Client: The target is DNA damage-inducible protein I from Budviciaceae: MRVEITIDKRNQKQLPSDGLAVVENELQERLSKKYPGTGIRVRFSSATSISVTGGSKDQSAAVNKIVEQMFEESEEWMSN

The starting nanobody, numbered sequentially along its chain, is: QVQLVESGGGLVQPGGSLRLSCAASGSIDDIFAAGWYRQAPGEQRESVASMIGRSFALYADSVKGRFTISRDNAKNTVALQMNSLKPEDTAVYYCHANVFAGGVTEDYWGQGTQVTVSS

Co-folded model of the target and the binder:
Amino acid sequence: MRVEITIDKRNQKQLPSDGLAVVENELQERLSKKYPGTGIRVRFSSATSISVTGGSKDQSAAVNKIVEQMFEESEEWMSN
Amino acid sequence: QVQLVESGGGLVQPGGSLRLSCAASGSIDDIFAAGWYRQAPGEQRESVASMIGRSFALYADSVKGRFTISRDNAKNTVALQMNSLKPEDTAVYYCHANVFAGGVTEDYWGQGTQVTVSS
Repeated sequence: MRVEITIDKRNQKQLPSDGLAVVENELQERLSKKYPGTGIRVRFSSATSISVTGGSKDQSAAVNKIVEQMFEESEEWMSN
Repeated sequence: QVQLVESGGGLVQPGGSLRLSCAASGSIDDIFAAGWYRQAPGEQRESVASMIGRSFALYADSVKGRFTISRDNAKNTVALQMNSLKPEDTAVYYCHANVFAGGVTEDYWGQGTQVTVSS
């Protein structure tokens, strides 16, 4: 299973220093027990989106909910 | 299966306000991310505002403090409140949504709505 998050490159200043790594590390923590070995990539692109590939429909649904909740809680992990 | 329809565009004077709305139709389990993008003639499409989940929002520097992205509690509608509009905001505005439906996540784009700011 692979998860890719893209963030619009024009939003770089609104992220903390090393913001892509911060997002990647937080997602790795949230997925590590339930979905060990999931490939995670976070990068800048021209649109903000998520892609989940190589998983079942149920796995994709669960991962989407995890990522959504992660960003709902962004004040807990994205601050300095 | 999923269609995005923008509304709320139009002609407005500098300093005016508009509210864009984007309604998603079809069978949808969730909208993971949504945003507004704009394109002026001869230019590349640029990000205006985007939102991941229901509360994490990002804005272009040129609109920060003037525009607000929000989602309806029904979660199938995304809005852009545009205040203190300037001639430089003139463009076609496109809704984007990253939609989870039928076990997959896919990106959808609306057809666009014209916003014209002119004295």

Consultant: Every structure and effect on binding described here is computed, not measured.

Client: Is N98L an improvement over the starting template?

Consultant: No, it's a predicted step backward. The binder's Asn98, in CDR3, rests against target Ser49 and hydrogen-bonds to the backbone of target Ile50. Leucine touches both but cannot make that bond, and the binder's Phe32 and Phe100 lose contacts too. The amide probably helps hold the loop in place.

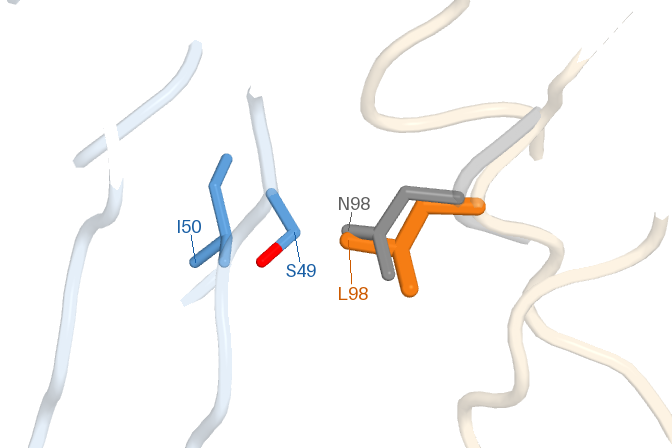
N98L beside target Ser49 and Ile50, with the old side chain gray, the new one orange and target residues blue. Dashes in these pictures mark polar contacts in a single prediction; only those that persist from model to model count as bonds in the text.

Client: What is the impact of D30N?

Consultant: Predicted binding strength is essentially unaffected. The binder's Asp30, in CDR1, sits near target Glu68, another negative charge. Asparagine replaces that pairing with a hydrogen bond, but the repulsion apparently costs little, and Asp30 stays.

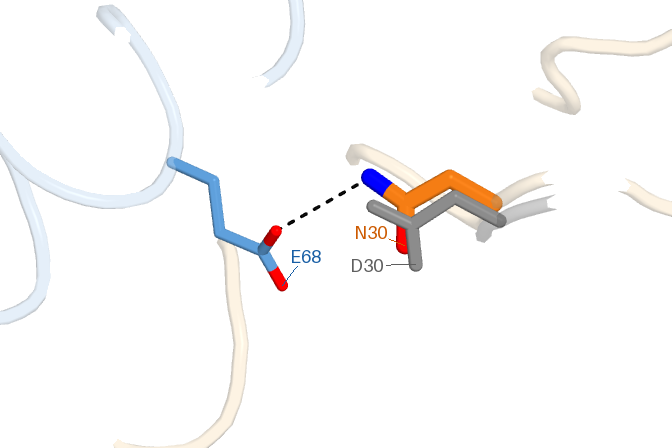
D30N beside target Glu68.

Client: How does A57I look?

Consultant: Promising: predicted binding improves, and this mutant becomes the template. The binder's Ala57, in CDR2, only grazes target Gln14, and isoleucine makes no consistent target contact. Elsewhere, the binder's framework Trp109 gains packing against target Ala47. The mutation's own contacts don't explain the gain, so it may be indirect.

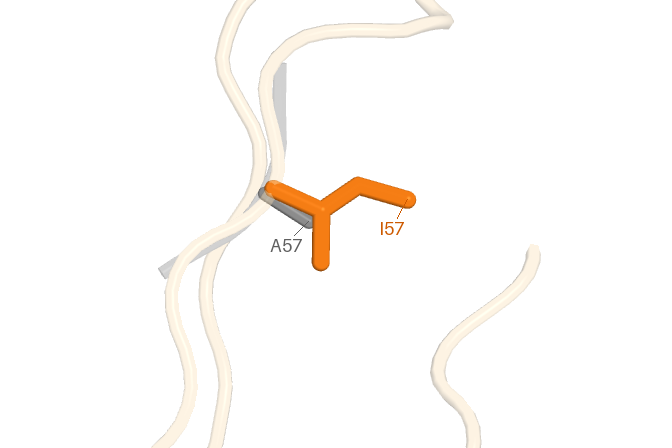
A57I, with no target residue close enough to be drawn.

Client: Does D30T+G103I leave binding unchanged?

Consultant: No, modelled binding goes down. The binder's Thr30 trades proximity to target Glu68 for packing and a hydrogen bond with target Asn64. In CDR3, where Gly103 only brushes target Lys57 and Ser60, isoleucine leans on the lysine and makes a backbone hydrogen bond to the serine. These added contacts don't explain the decline. Losing glycine's flexibility might, but neither mutation is isolated.

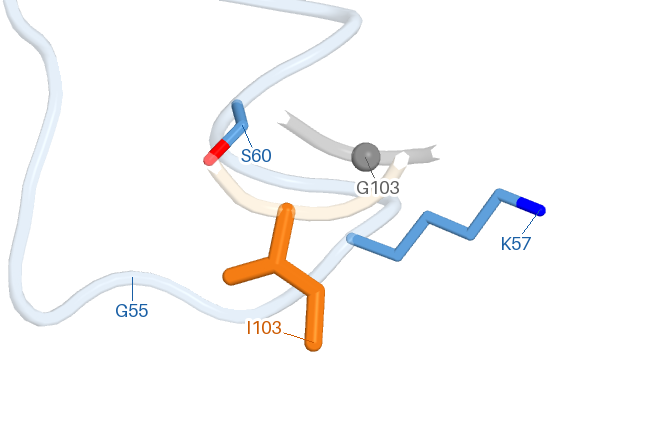
G103I with target Gly55, Lys57 and Ser60.

Client: Give me a call on I52Q+G103Y: keep, cut, or indifferent?

Consultant: Cut; predicted binding worsens sharply, and there is no reliable binding arrangement to inspect. In the template, CDR2's Ile52 lies against target Thr48 and Phe71. Polar glutamine may suit that greasy spot poorly, or tyrosine may be too bulky in place of the binder's Gly103.

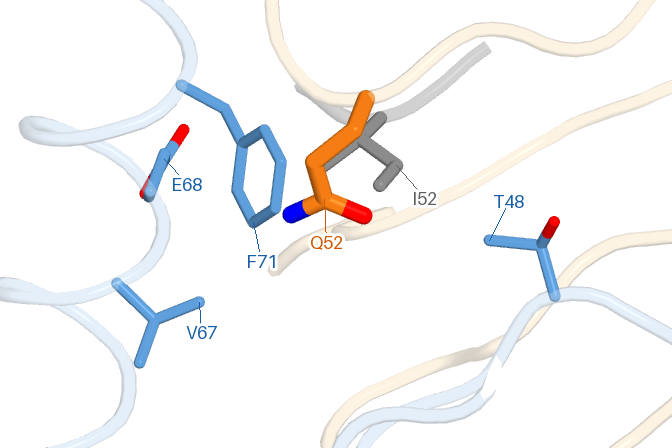
I52Q with target Thr48, Val67, Glu68 and Phe71.

Client: Does F32Y improve on the template?

Consultant: No, it's expected to bind less well. The binder's Phe32, in CDR1, nestles among target Ser49, Ile50, Val67 and Glu68, whereas tyrosine packs against Asn64 instead. The binder's Arg54 gains a salt bridge to target Glu68, but it and Ser55 each lose a hydrogen bond to target Glu72. The partly hydrophobic site seems to accommodate the extra hydroxyl poorly.

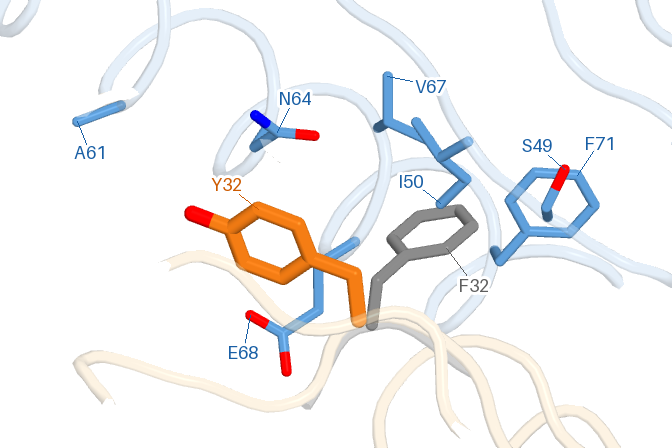
F32Y with target Ser49, Ile50, Ala61, Asn64, Val67, Glu68 and Phe71.

Client: What does F32Y+F56M do to binding strength?

Consultant: Predicted strength decreases greatly. The binder's Tyr32 touches target Ile50 and Asn64, again missing Val67 and Glu68. In CDR2, Phe56 covers target Phe71, Ser74 and Met78; methionine keeps the two hydrophobic partners but loses the serine. The drop exceeds that of F32Y alone, suggesting that a flexible chain is a poor substitute for this ring.

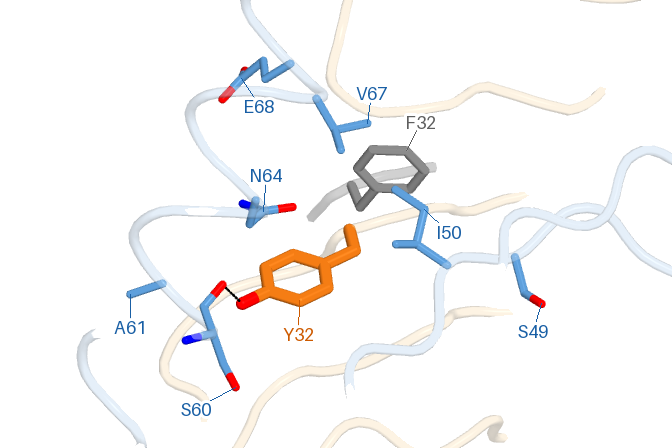
F32Y with target Ser49, Ile50, Ser60, Ala61, Asn64, Val67 and Glu68.

Client: How does F32Y+G53K look?

Consultant: Poor; computed binding deteriorates. The binder's Gly53, in CDR2, hardly reaches target Glu68 and Glu72, while lysine forms a salt bridge with Glu68. But the binder's Tyr32 again shifts toward target Asn64, and the same hydrogen bonds to target Glu72 disappear. The new charge pair doesn't appear to make up for the tyrosine.

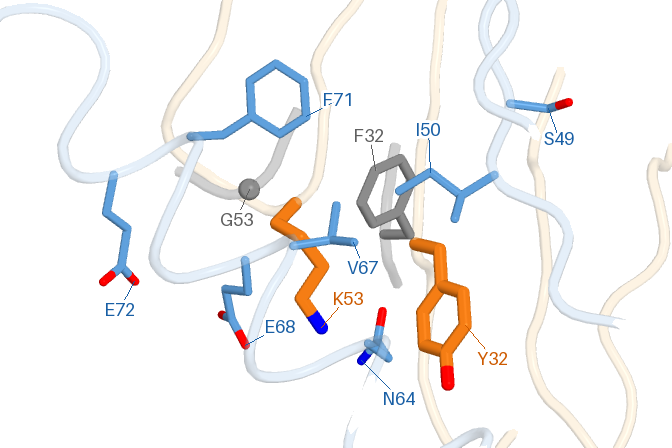
F32Y+G53K with target Ser49, Ile50, Asn64, Val67, Glu68, Phe71 and Glu72.

Client: Does G102D leave binding unchanged?

Consultant: Yes, about unchanged in the prediction, so the template stays. The binder's Gly102, in CDR3, only skims target Lys57, and aspartate makes a salt bridge with it. Such a pair may earn little at the edge of an interface, where water competes for both charges.

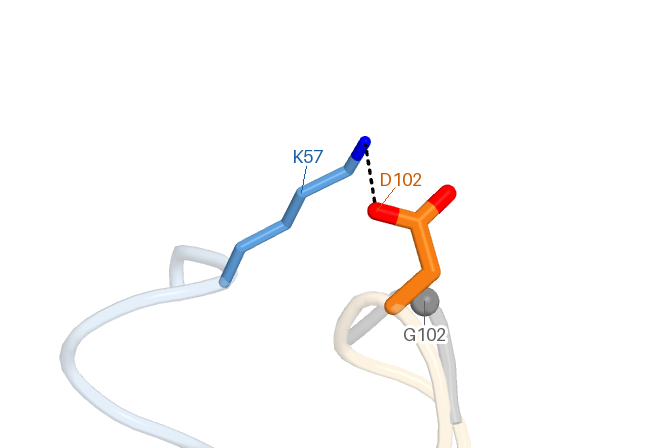
G102D beside target Lys57.

Client: Keep, cut, or indifferent on V99I+T105N?

Consultant: Keep; predicted binding improves greatly, making this the new template. Both mutations lie in CDR3. Neither valine nor isoleucine at 99 touches the target consistently. The binder's Thr105 packs against target Ile50 and hydrogen-bonds to its backbone; asparagine retains the packing and bonds to target Asn64 instead. The binder's Ser50 also gains a hydrogen bond to target Asn11. The amide may bridge strand and helix well, or Ile99 may stiffen the loop, but the credit belongs to the pair.

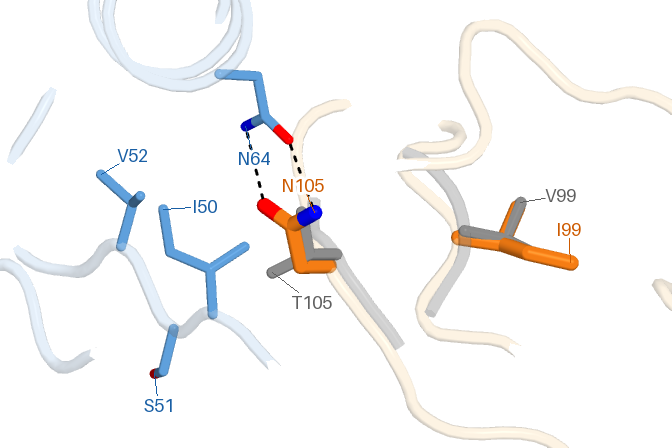
V99I+T105N with target Ile50, Ser51, Val52 and Asn64.

Client: Is A33L+G103L an improvement over that template?

Consultant: No, the prediction is a step backward. Replacing the binder's Ala33, in CDR1, extends its contact from target Thr48 to Ser49, and Leu103 lies against target Lys57. Meanwhile the binder's Phe32 loses target Ser49, and its Ser50 loses the bond to target Asn11. Added bulk may displace neighbors, though either leucine could be responsible.

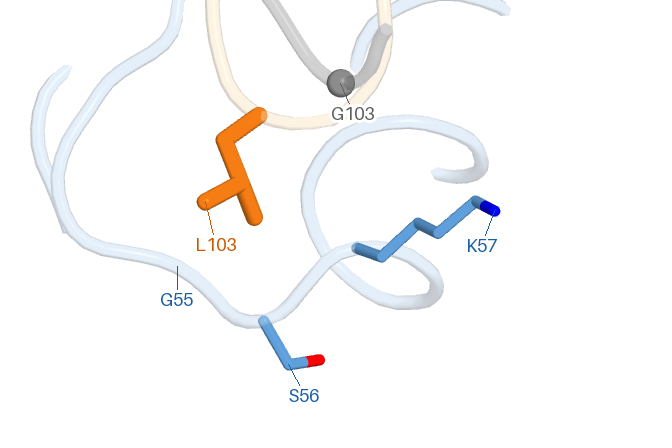
G103L with target Gly55, Ser56 and Lys57.

Client: What is the impact of F56I+F100V?

Consultant: Modelled binding strength falls steeply. The binder's Phe56 packs against target Phe71, Ser74 and Met78, while isoleucine holds none of them. CDR3's Phe100 lies along target Ser60, Ala61 and Asn64, while valine scarcely reaches Asn64. The shorter, branched side chains seem unable to span these helical surfaces, although their individual costs are unknown.

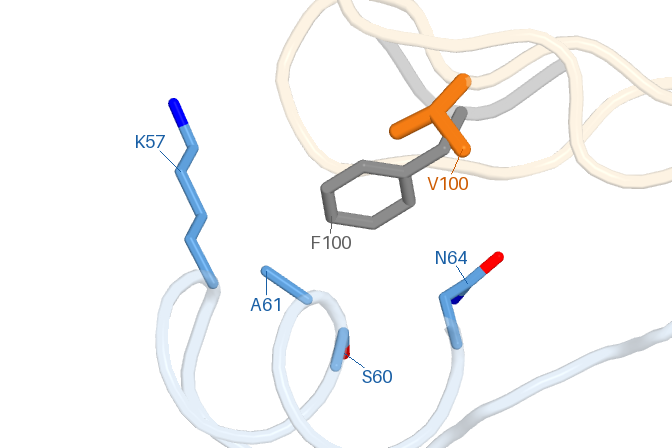
F100V with target Lys57, Ser60, Ala61 and Asn64.

Client: How does D30T+L58A look?

Consultant: Unfavorable, with weaker binding expected. The binder's Thr30 makes only glancing contact with target Asn64 and Glu68. Leu58, in CDR2, packs against target Asn11 and Gln14, and alanine retains only Asn11. The binder's Phe32 also loses target Glu68, while its framework gains contacts with target Asp8 and Arg10. Lost packing is a plausible cause, but D30T could contribute.

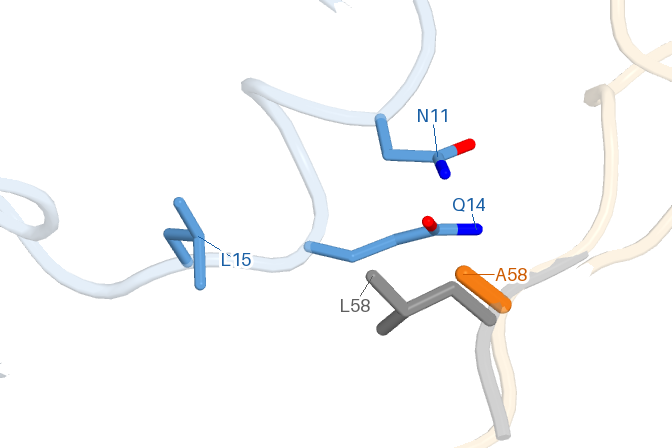
L58A with target Asn11, Gln14 and Leu15.

Client: On the current template, does G102D leave binding unchanged?

Consultant: Yes, the prediction is again about level, and glycine stays. The binder's Asp102 once more turns a faint contact with target Lys57 into a salt bridge, to no clear benefit.

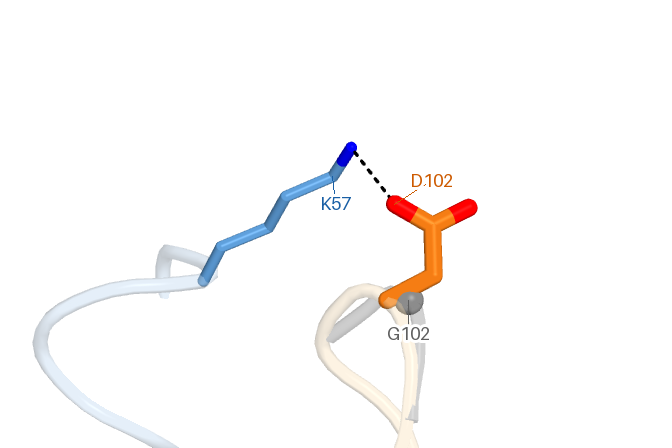
G102D beside target Lys57.

Client: What's your call on L58F?

Consultant: Indifferent; computed binding is flat, so leucine stays. The binder's Phe58 keeps leucine's contacts with target Asn11 and Gln14 and adds Ile7 and Leu15. There seems to be room for a ring, but touching more residues brings no evident advantage.

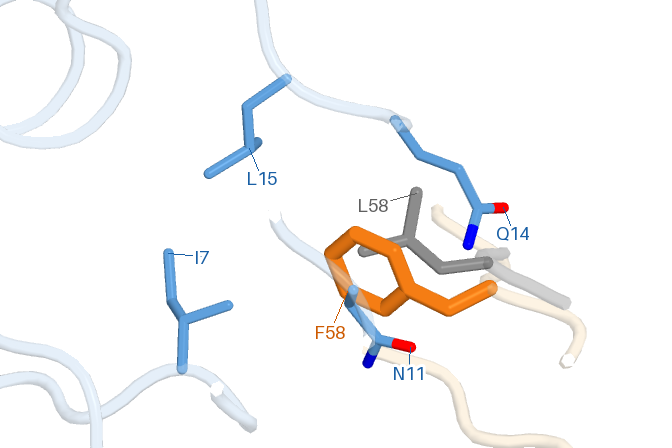
L58F with target Ile7, Asn11, Gln14 and Leu15.

Client: Is G53D an improvement over the template?

Consultant: No, it's predicted to be on par. Where the binder's Gly53 is almost clear of the target, aspartate presses against target Glu68, bringing like charges together. Packing may offset the repulsion, or water may screen it.

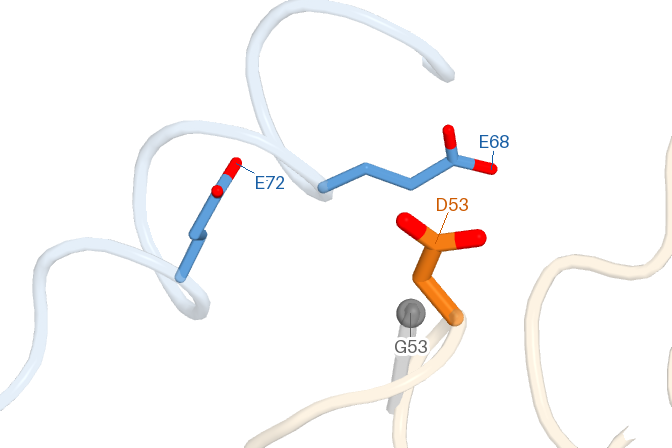
G53D with target Glu68 and Glu72.

Client: Which design is best overall?

Consultant: The one carrying A57I+V99I+T105N, which has a confidently modelled interface and is predicted to bind far better than the start: QVQLVESGGGLVQPGGSLRLSCAASGSIDDIFAAGWYRQAPGEQRESVASMIGRSFILYADSVKGRFTISRDNAKNTVALQMNSLKPEDTAVYYCHANIFAGGVNEDYWGQGTQVTVSS

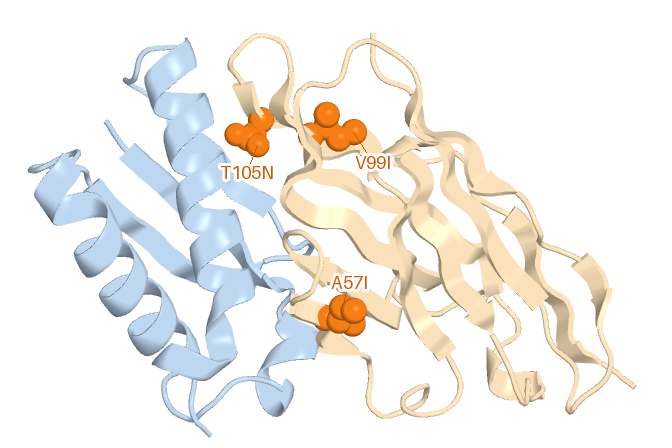
The final complex, with the target pale blue, the binder pale orange and the side chains that differ from the start as orange spheres.

Client: What does this target want from a binder?

Consultant: The predictions favor phenylalanines at binder position 32, against target Ile50 and Val67; at 56, against target Phe71 and Met78; and probably at 100, along target Ser60, Ala61 and Asn64. They favor Asn98 bonding to the backbone of target Ile50, Ile57 despite its lack of direct contact, and Ile99 together with Asn105. The best design also keeps hydrophobic Ile52 against target Phe71 and hydrogen bonds from Arg54 and Ser55 to target Glu72. Leucine and phenylalanine serve about equally at binder position 58.

They disfavor tyrosine at 32 and leucine at 98. Shrinking the aromatics or Leu58, enlarging Ala33 or Gly103, and making 52 polar also look risky, though that evidence comes only from combined mutations. Adjusting charge near target Lys57 or Glu68 brings no clear predicted gain, so preserve the aromatic packing and the hydrogen bonds around it first.